Side-chain changes in a minibinder against an Lcl C-terminal domain-containing protein

Target, the Lcl C-terminal domain-containing protein of Arenicella chitinivorans (possibly a single domain of it): MRILLTLLFVFTSLNFAMANEVFIDNDDQTITDVVTGLTWQKAKPSTPLSFPAALQACTNLELGGHRDWRLPEVKELLSIVDFKRYDPAINTLYFPSTSGLYWMQTSDNGSVKRRILKTRYGSISEIIEMGNPYYNAVLNFRCVR

Starting binder, 66 residues: MKKLKLRIQGKVYTGEVPEPSLSFPRVADVRVKDEIFYLPKDDVKEVLEGKVKYKSYGDLEIEVVQ

Co-folded model of the target and the binder:
Amino acid sequence: MRILLTLLFVFTSLNFAMANEVFIDNDDQTITDVVTGLTWQKAKPSTPLSFPAALQACTNLELGGHRDWRLPEVKELLSIVDFKRYDPAINTLYFPSTSGLYWMQTSDNGSVKRRILKTRYGSISEIIEMGNPYYNAVLNFRCVR
Amino acid sequence: MKKLKLRIQGKVYTGEVPEPSLSFPRVADVRVKDEIFYLPKDDVKEVLEGKVKYKSYGDLEIEVVQ
């Protein structure tokens, strides 16, 4: 009887602690992912931008006392995607109002290339090349440091 | 490259899974046309190996090929 109650209590406490330790809301409009050490802009920018403008907007961002923000790389943005969720595949407790298409960058032989995160399933586009309908699209983005 | 069926809102596609992506820590790549889906690695493996017939993620499914 005592051993069963002890195991149930420990199990409940462990589940609670694990659920609360992935993301920290810094209370300054930034979210820290303790697993990756990355810090994210909590609220997505309200104005969608072209890819070059989004790159510059993150570089120019001053938030949470920091000025070293950037447009995320593919593997960085994918690190906040929750593949057990859908529509969106994002934890909206920590990243509220997250939906639609998001710019991200990748490096290919020293060149910055553009890709799109589709938040419904957490899927990504291939590299968006000149001539693709999305090349000059105005999309959401979220800065990271 | 291994293959499975990927069903999106009722429409079926051939999903291609690069074998190196099966070594990733959490997810495997499932490529459909010019889009890459990242799905739980163990689910993808079980479907590819025929251990389960399908796995669902809302209106998205992966299915074994014949």

The site on the target comprises L78 in a helix, the strand residues R115, K118, G122, S123, I124 and S125, and the loop residues D82, F83, R85, Y86, A89, R120, Y121 and E126. All structures and outcomes here are computed, and none rests on a measurement. Every change is made in the binder, and each design is built on and compared with the best design so far.

Design 1. The Y38F variant is predicted to engage the target more strongly than the starting binder. The starting binder cannot be placed reliably on the target, whereas F38, in the binder's fourth strand, settles against target L78, F83 and I124. The change removes only a hydroxyl, and this hydrophobic patch presumably prefers a wholly nonpolar ring. Y38F is carried forward.

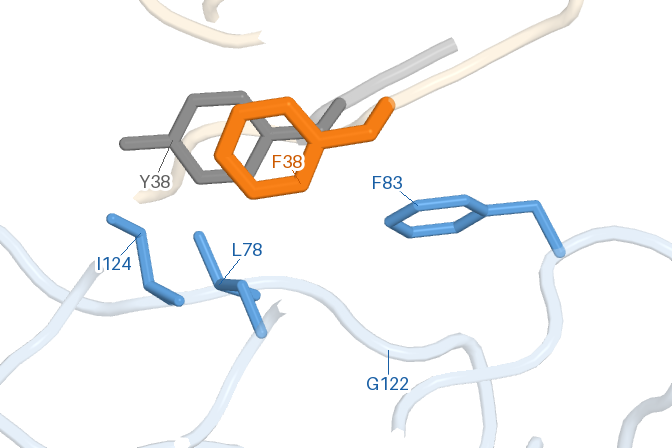
Y38F beside target L78, F83, G122 and I124, with the old side chain gray, the new one orange and target residues blue. These views use one predicted model apiece and draw its polar contacts as dashes; the discussion ignores those that don't recur across predictions.

Design 2. Q9E+F38Y is expected to weaken the complex greatly. Binder Q9, in a loop, grazes target R120 and Y121, and F38 occupies the hydrophobic patch. With a negative charge at 9 and the hydroxyl back at 38, the binder has no dependable placement. Either change could be responsible, and both are dropped.

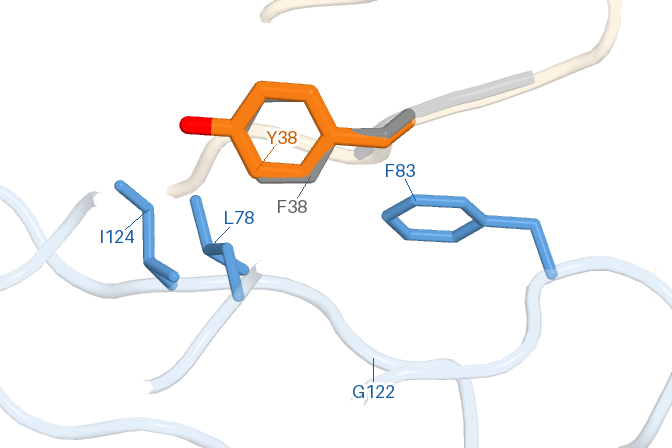
F38Y near target L78, F83, G122 and I124, with the variant laid onto the earlier design's pose.

Design 3. Given F38Y+V65L, the binder is predicted to bind worse. Its position on the target again becomes uncertain. Binder V65, near the C-terminus, has no lasting contact to lose, so suspicion falls on the tyrosine facing target L78, F83 and I124, although the pair does not isolate it. Design 1 remains the best so far.

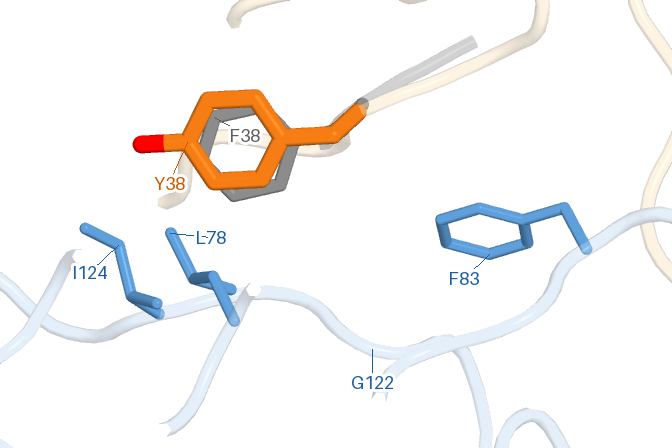
F38Y with target L78, F83, G122 and I124.

Design 4. With T14I+F24Q, the modelled complex seems more tightly bound. Position 14, in the binder's second strand, stays clear of the target with either residue. Binder F24, in a loop, lies against target L78, and Q24 gives up that contact. The contacts therefore do not explain the gain, though they show that this ring is dispensable here. Both changes are kept.

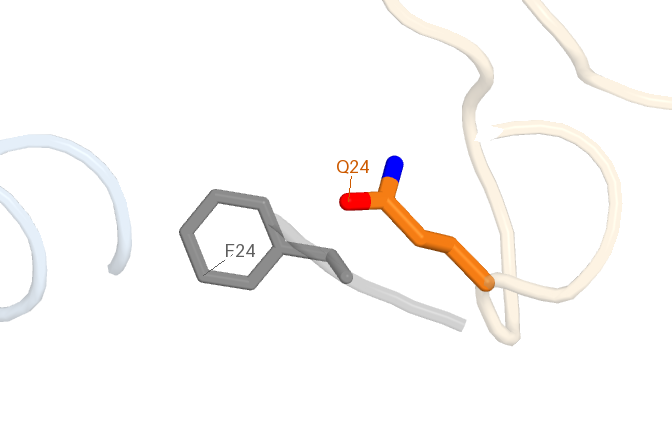
F24Q, with the old binder laid onto the new pose and no target residue close enough to draw.

Design 5. The I14T+G58P variant is predicted to engage the target far less strongly than the best design so far. Position 14 still makes no regular contact. Binder G58 only brushes target Y86, whereas P58 presses against it; neighbouring binder D59 also comes to rest on Y86 and loses its hydrogen bond to target Y121. Proline restricts the backbone and may misalign this loop, but the reversal at 14 could contribute. Neither change is kept.

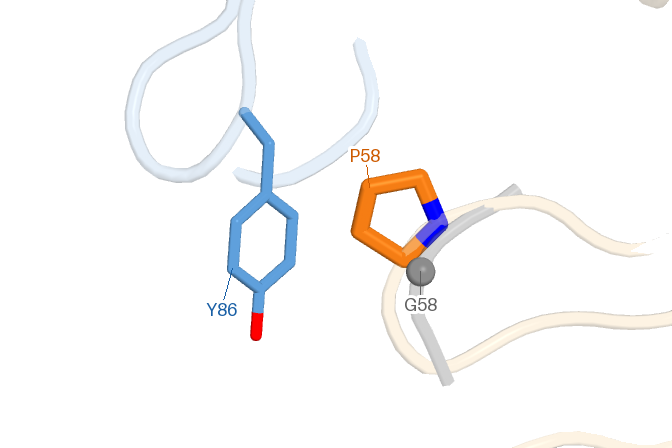
G58P beside target Y86, with the old binder laid onto the new pose.

Design 6. F38Y alone is expected to weaken the complex substantially. Binder Y38 reaches target L78, F83 and I124 just as F38 does, so the list of neighbours does not reveal the penalty. A likely cause is the cost of taking a hydroxyl out of water and placing it among nonpolar side chains, in keeping with design 1. F38 stays.

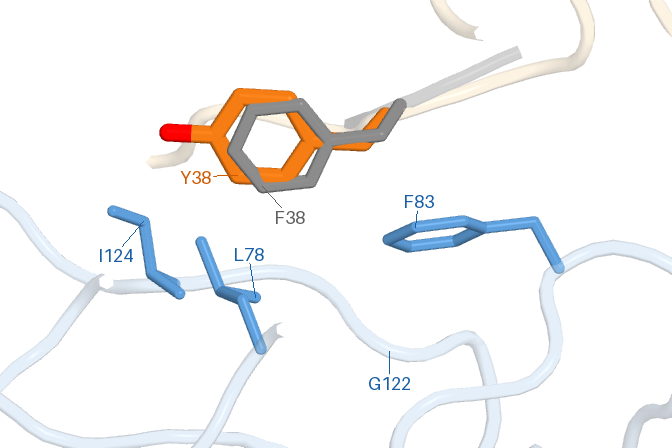
F38Y alongside target L78, F83, G122 and I124.

Design 7. If the binder is given F38V+L60A, it is predicted to bind much worse. V38 still meets target L78 and I124 but no longer reaches F83. In the binder's sixth strand, A60 only skims target Y121, which L60 lies against. Binder D34 also loses its backbone hydrogen bond to target E126, and binder D59 its salt bridge to target R120. New contacts of binder Y57 with F83 and D59 with Y86 do not compensate. The smaller side chains probably underfill the interface, and the pair is dropped.

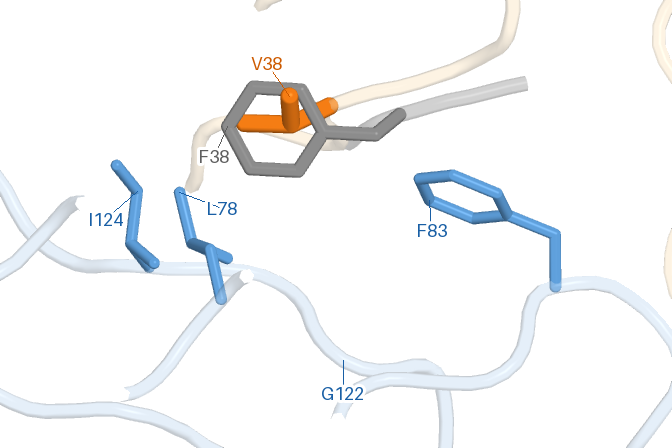
F38V with target L78, F83, G122 and I124.

Design 8. With S23N, the modelled complex seems about as tightly bound as before. Position 23 lies in the binder's first helix, and neither serine nor asparagine holds a contact with the target. Exchanging small polar residues away from the interface plausibly matters little. Design 4 remains the best so far.

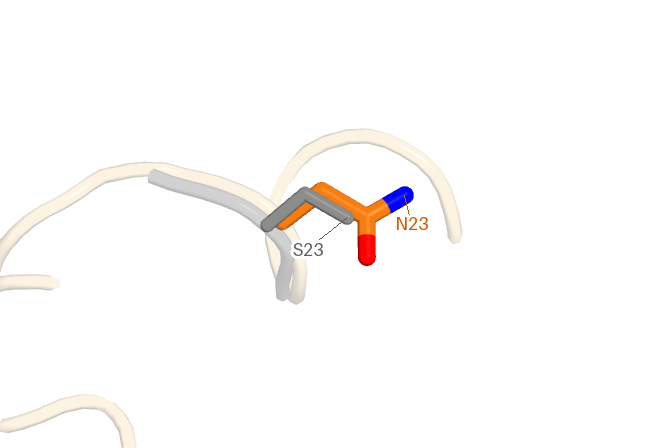
S23N, with no target residue close enough to draw.

Design 9. The R31K+F38V variant is predicted to engage the target much less strongly than design 4. Binder R31, in the third strand, forms a salt bridge with target E126, and F38 covers the hydrophobic patch; the variant cannot be positioned with any assurance. Lysine keeps the charge but lacks arginine's broad hydrogen-bonding group. Since F38V also appears in design 7, the loss cannot be assigned to lysine. Both changes are dropped.

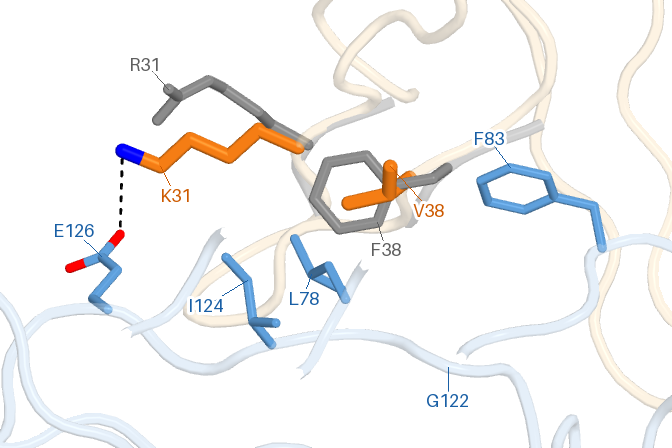
F38V and R31K with target L78, F83, G122, I124 and E126.

Design 10. Q9L is expected to weaken the complex severely. Binder Q9 has only glancing contact with target R120 and Y121, yet with leucine there the binder has no reliable placement. So light a contact does not explain so large a loss. A neutral polar residue may suit this loop, which would also fit design 2. Q9 is retained.

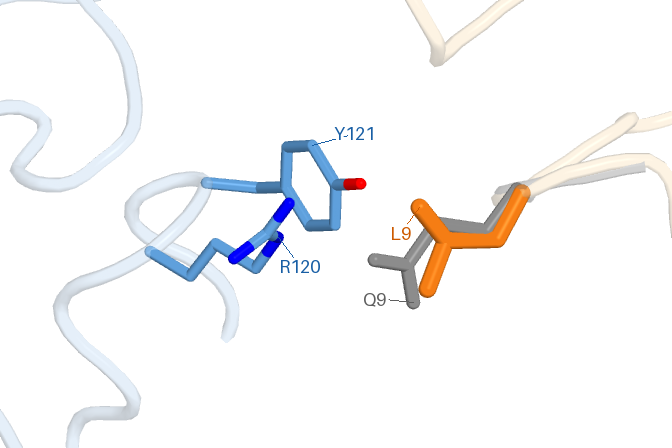
Q9L near target R120 and Y121, with the variant laid onto the earlier design's pose.

Design 11. Given D29S+Y57R, the binder is predicted to bind better. Position 29, in the third strand, is out of contact before and after. Binder Y57, in the fifth strand, has no persistent partner, but R57 hydrogen-bonds to the backbone of target F83, R85 and Y121 and lies against the F83 and Y121 side chains. Arginine suits such a spot, since its tip donates hydrogen bonds to carbonyls while its long stem can rest on aromatic rings. It is the probable source of the gain, though D29S is not tested separately. Both are carried forward.

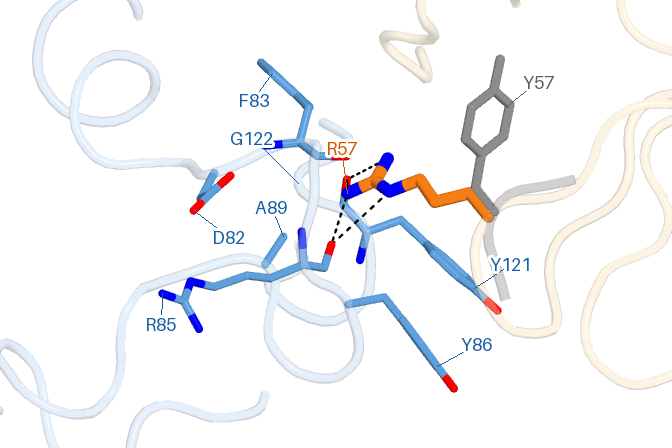
Y57R among target D82, F83, R85, Y86, A89, Y121 and G122.

Design 12. With D34W+F37H, the modelled complex seems more loosely bound. In a binder loop, W34 keeps the backbone hydrogen bond to target E126 and adds contact with target S125 and Y134. In the fourth strand, H37 still touches target S123 but loses the contact F37 makes with Y121. Binder E35 stops lying against S123, while binder L60 gains a backbone hydrogen bond to Y121. The smaller, more polar ring at 37 may cost more than tryptophan adds, but the effects are not separated. Neither change is kept.

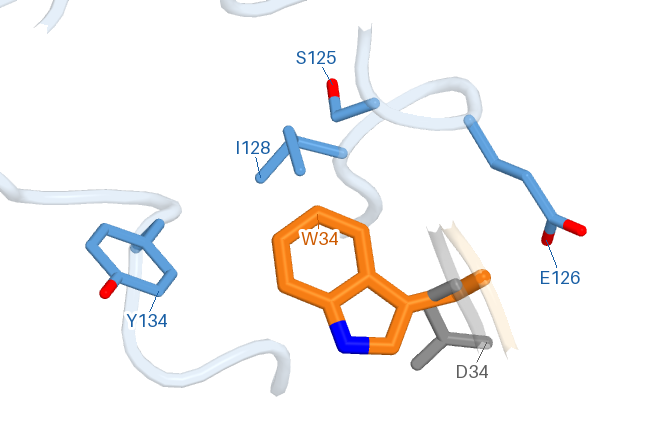
D34W with target S125, E126, I128 and Y134.

Design 13. The D59T variant is predicted to engage the target far less strongly than the best design so far. Binder D59, in a loop, forms a salt bridge with target R120 and a hydrogen bond with Y121. T59 instead makes a backbone hydrogen bond with target F83 and leans on Y86. The binder shifts, and its R57 loses the bonds to the R85 and Y121 backbone along with its contact with the Y121 side chain. The carboxylate appears to hold this whole segment in register. D59 stays.

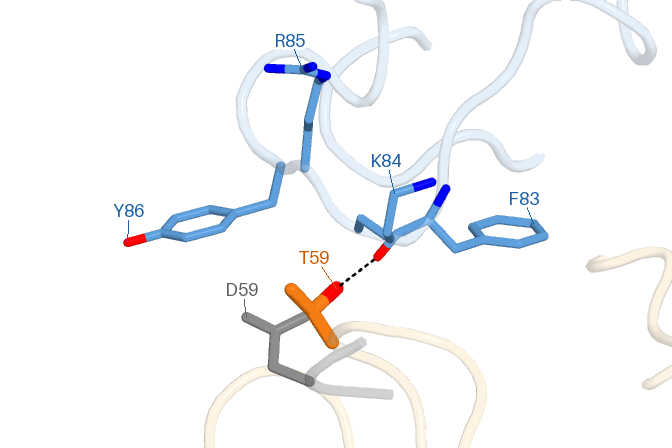
D59T with target F83, K84, R85 and Y86, the old binder laid onto the new pose.

Design 14. E35K is expected to weaken the complex sharply. Binder E35, in the fourth strand, lies along target K118 and S123, forming a salt bridge with the former and a hydrogen bond with the latter. K35 holds no contact, and the binder adopts a different pose. Reversing the charge probably turns attraction to K118 into repulsion. E35 stays.

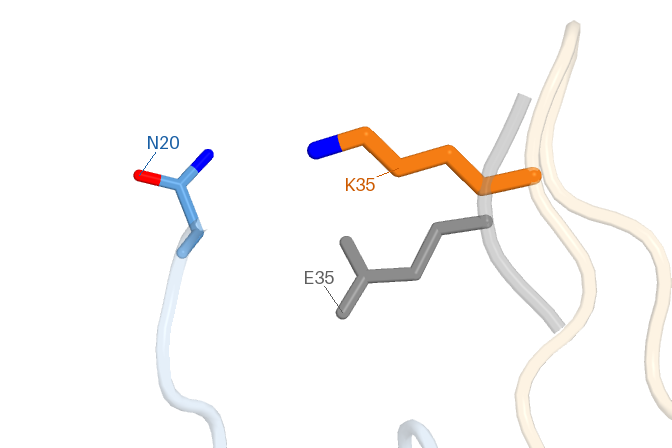
E35K near target N20, with the old binder laid onto the new pose.

Design 15. If the binder is given D34S+G58V, it is expected to bind much worse. S34 preserves the backbone hydrogen bond to target E126 and adds some packing against that residue. V58 sits more firmly on target Y86 than glycine does, but binder R57 comes away from the target F83 side chain. As in design 5, a side chain at 58 may disturb its neighbours, although D34S could share the blame. Both are dropped.

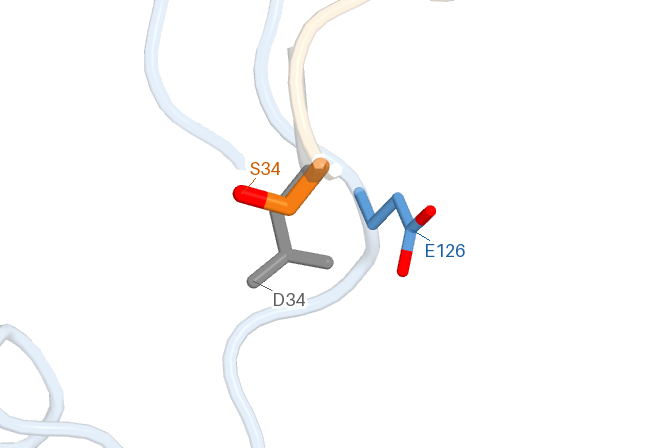
D34S beside target E126.

Design 16. With V27Y+E61M, the modelled complex seems more tightly bound. Binder position 27, in the third strand, touches target F83 as either valine or tyrosine, and the ring may offer it a broader surface. Position 61, in the sixth strand, has no regular target contact as glutamate or methionine. The partners are unchanged, so the source of the gain is uncertain. Both changes are carried forward.

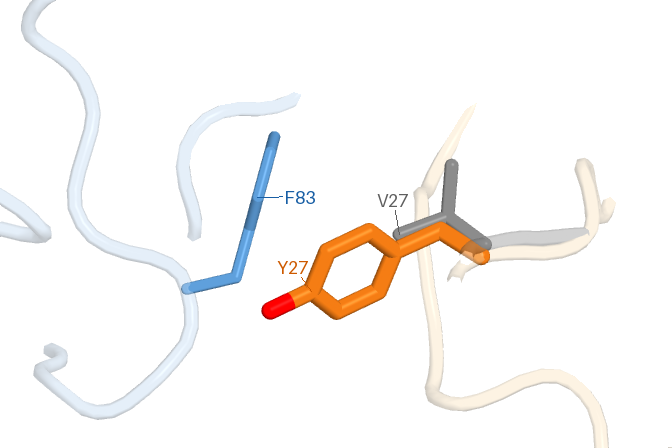
V27Y beside target F83.

Design 17. The K3R+P18L variant is predicted to engage the target about as strongly as design 16. Neither binder position, 3 in the first strand or 18 in a loop, contacts the target before or after. Elsewhere, binder Q24 picks up contact with target F83 and binder I36 loses its packing against target I124, with no evident net effect. The pair is not kept.

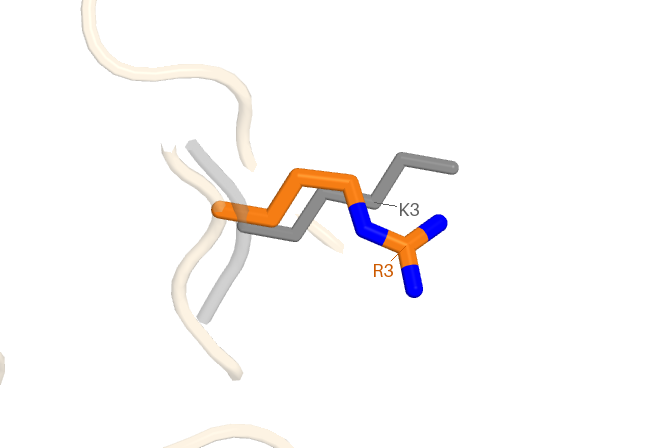
K3R, with no target residue close enough to draw.

Design 18. E35D+G58N is expected to weaken the complex. The shorter D35 keeps the salt bridge to target K118 but no longer lies along K118 and S123, and its hydrogen bond moves from S123 to S125. N58 rests on target Y86. Binder D34 gains contact with target I127, I36 with E126, and D59 a hydrogen bond to Y86. Binder R57, however, loses its bonds to the target R85 and Y121 backbone and its packing against Y121. Either change might cause this rearrangement, and both are dropped.

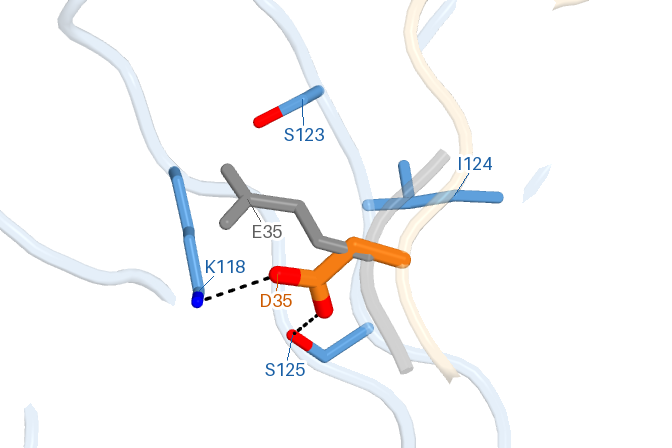
E35D with target K118, S123, I124 and S125.

Design 19. Given S23N, the binder is predicted to bind much as before. As in design 8, neither residue at this helical position reaches the target consistently, and the changes accumulated since then do not appear to make it more sensitive. S23 is retained.

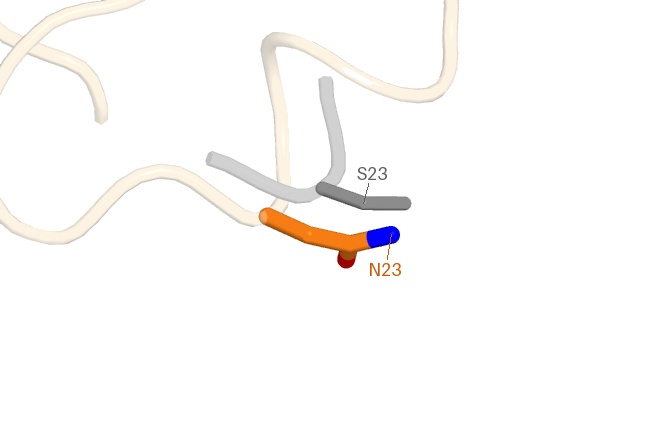
S23N, with no target residue near enough to be shown.

The best design overall is design 16, which carries T14I+F24Q+V27Y+D29S+Y38F+Y57R+E61M. It is predicted to bind far better than the starting binder, and its interface is modelled with confidence.

Final binder: MKKLKLRIQGKVYIGEVPEPSLSQPRYASVRVKDEIFFLPKDDVKEVLEGKVKYKSRGDLMIEVVQ

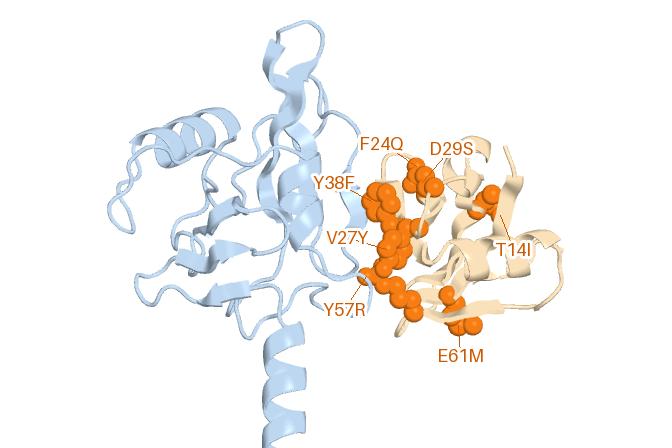
The whole final complex, with the target pale blue, the binder pale orange and side chains that differ from the start as orange spheres.

The predictions favor a binder that covers two nonpolar areas of the target. The patch of L78, F83 and I124 calls for phenylalanine at binder position 38, supported by Y27 against F83 and I36 against I124. Target Y121 is met by the hydrophobic binder residues I8, F37 and L60. Backbone hydrogen bonds from binder I36 to target I124 and from binder D34 to target E126 align the two chains.

Around these areas, the predictions favor complementary charges: glutamate at binder 35 for target K118 and S123, and aspartate at 59 for R120 and Y121. Arginine at 57 reaches the backbone of target F83, R85 and Y121, and arginine at 31 pairs with E126, although neither is tested alone.

The changes most clearly disfavored, each isolated in a single variant, are a hydroxyl on the ring at 38, a positive charge at 35, threonine at 59 and leucine at 9. Paired changes also caution against smaller side chains at 37, 38 and 60 and against replacing G58. Added contact with target Y86 is a poor goal on this evidence, since every design that gains it is predicted to bind worse and loses some contact made by binder R57 or D59.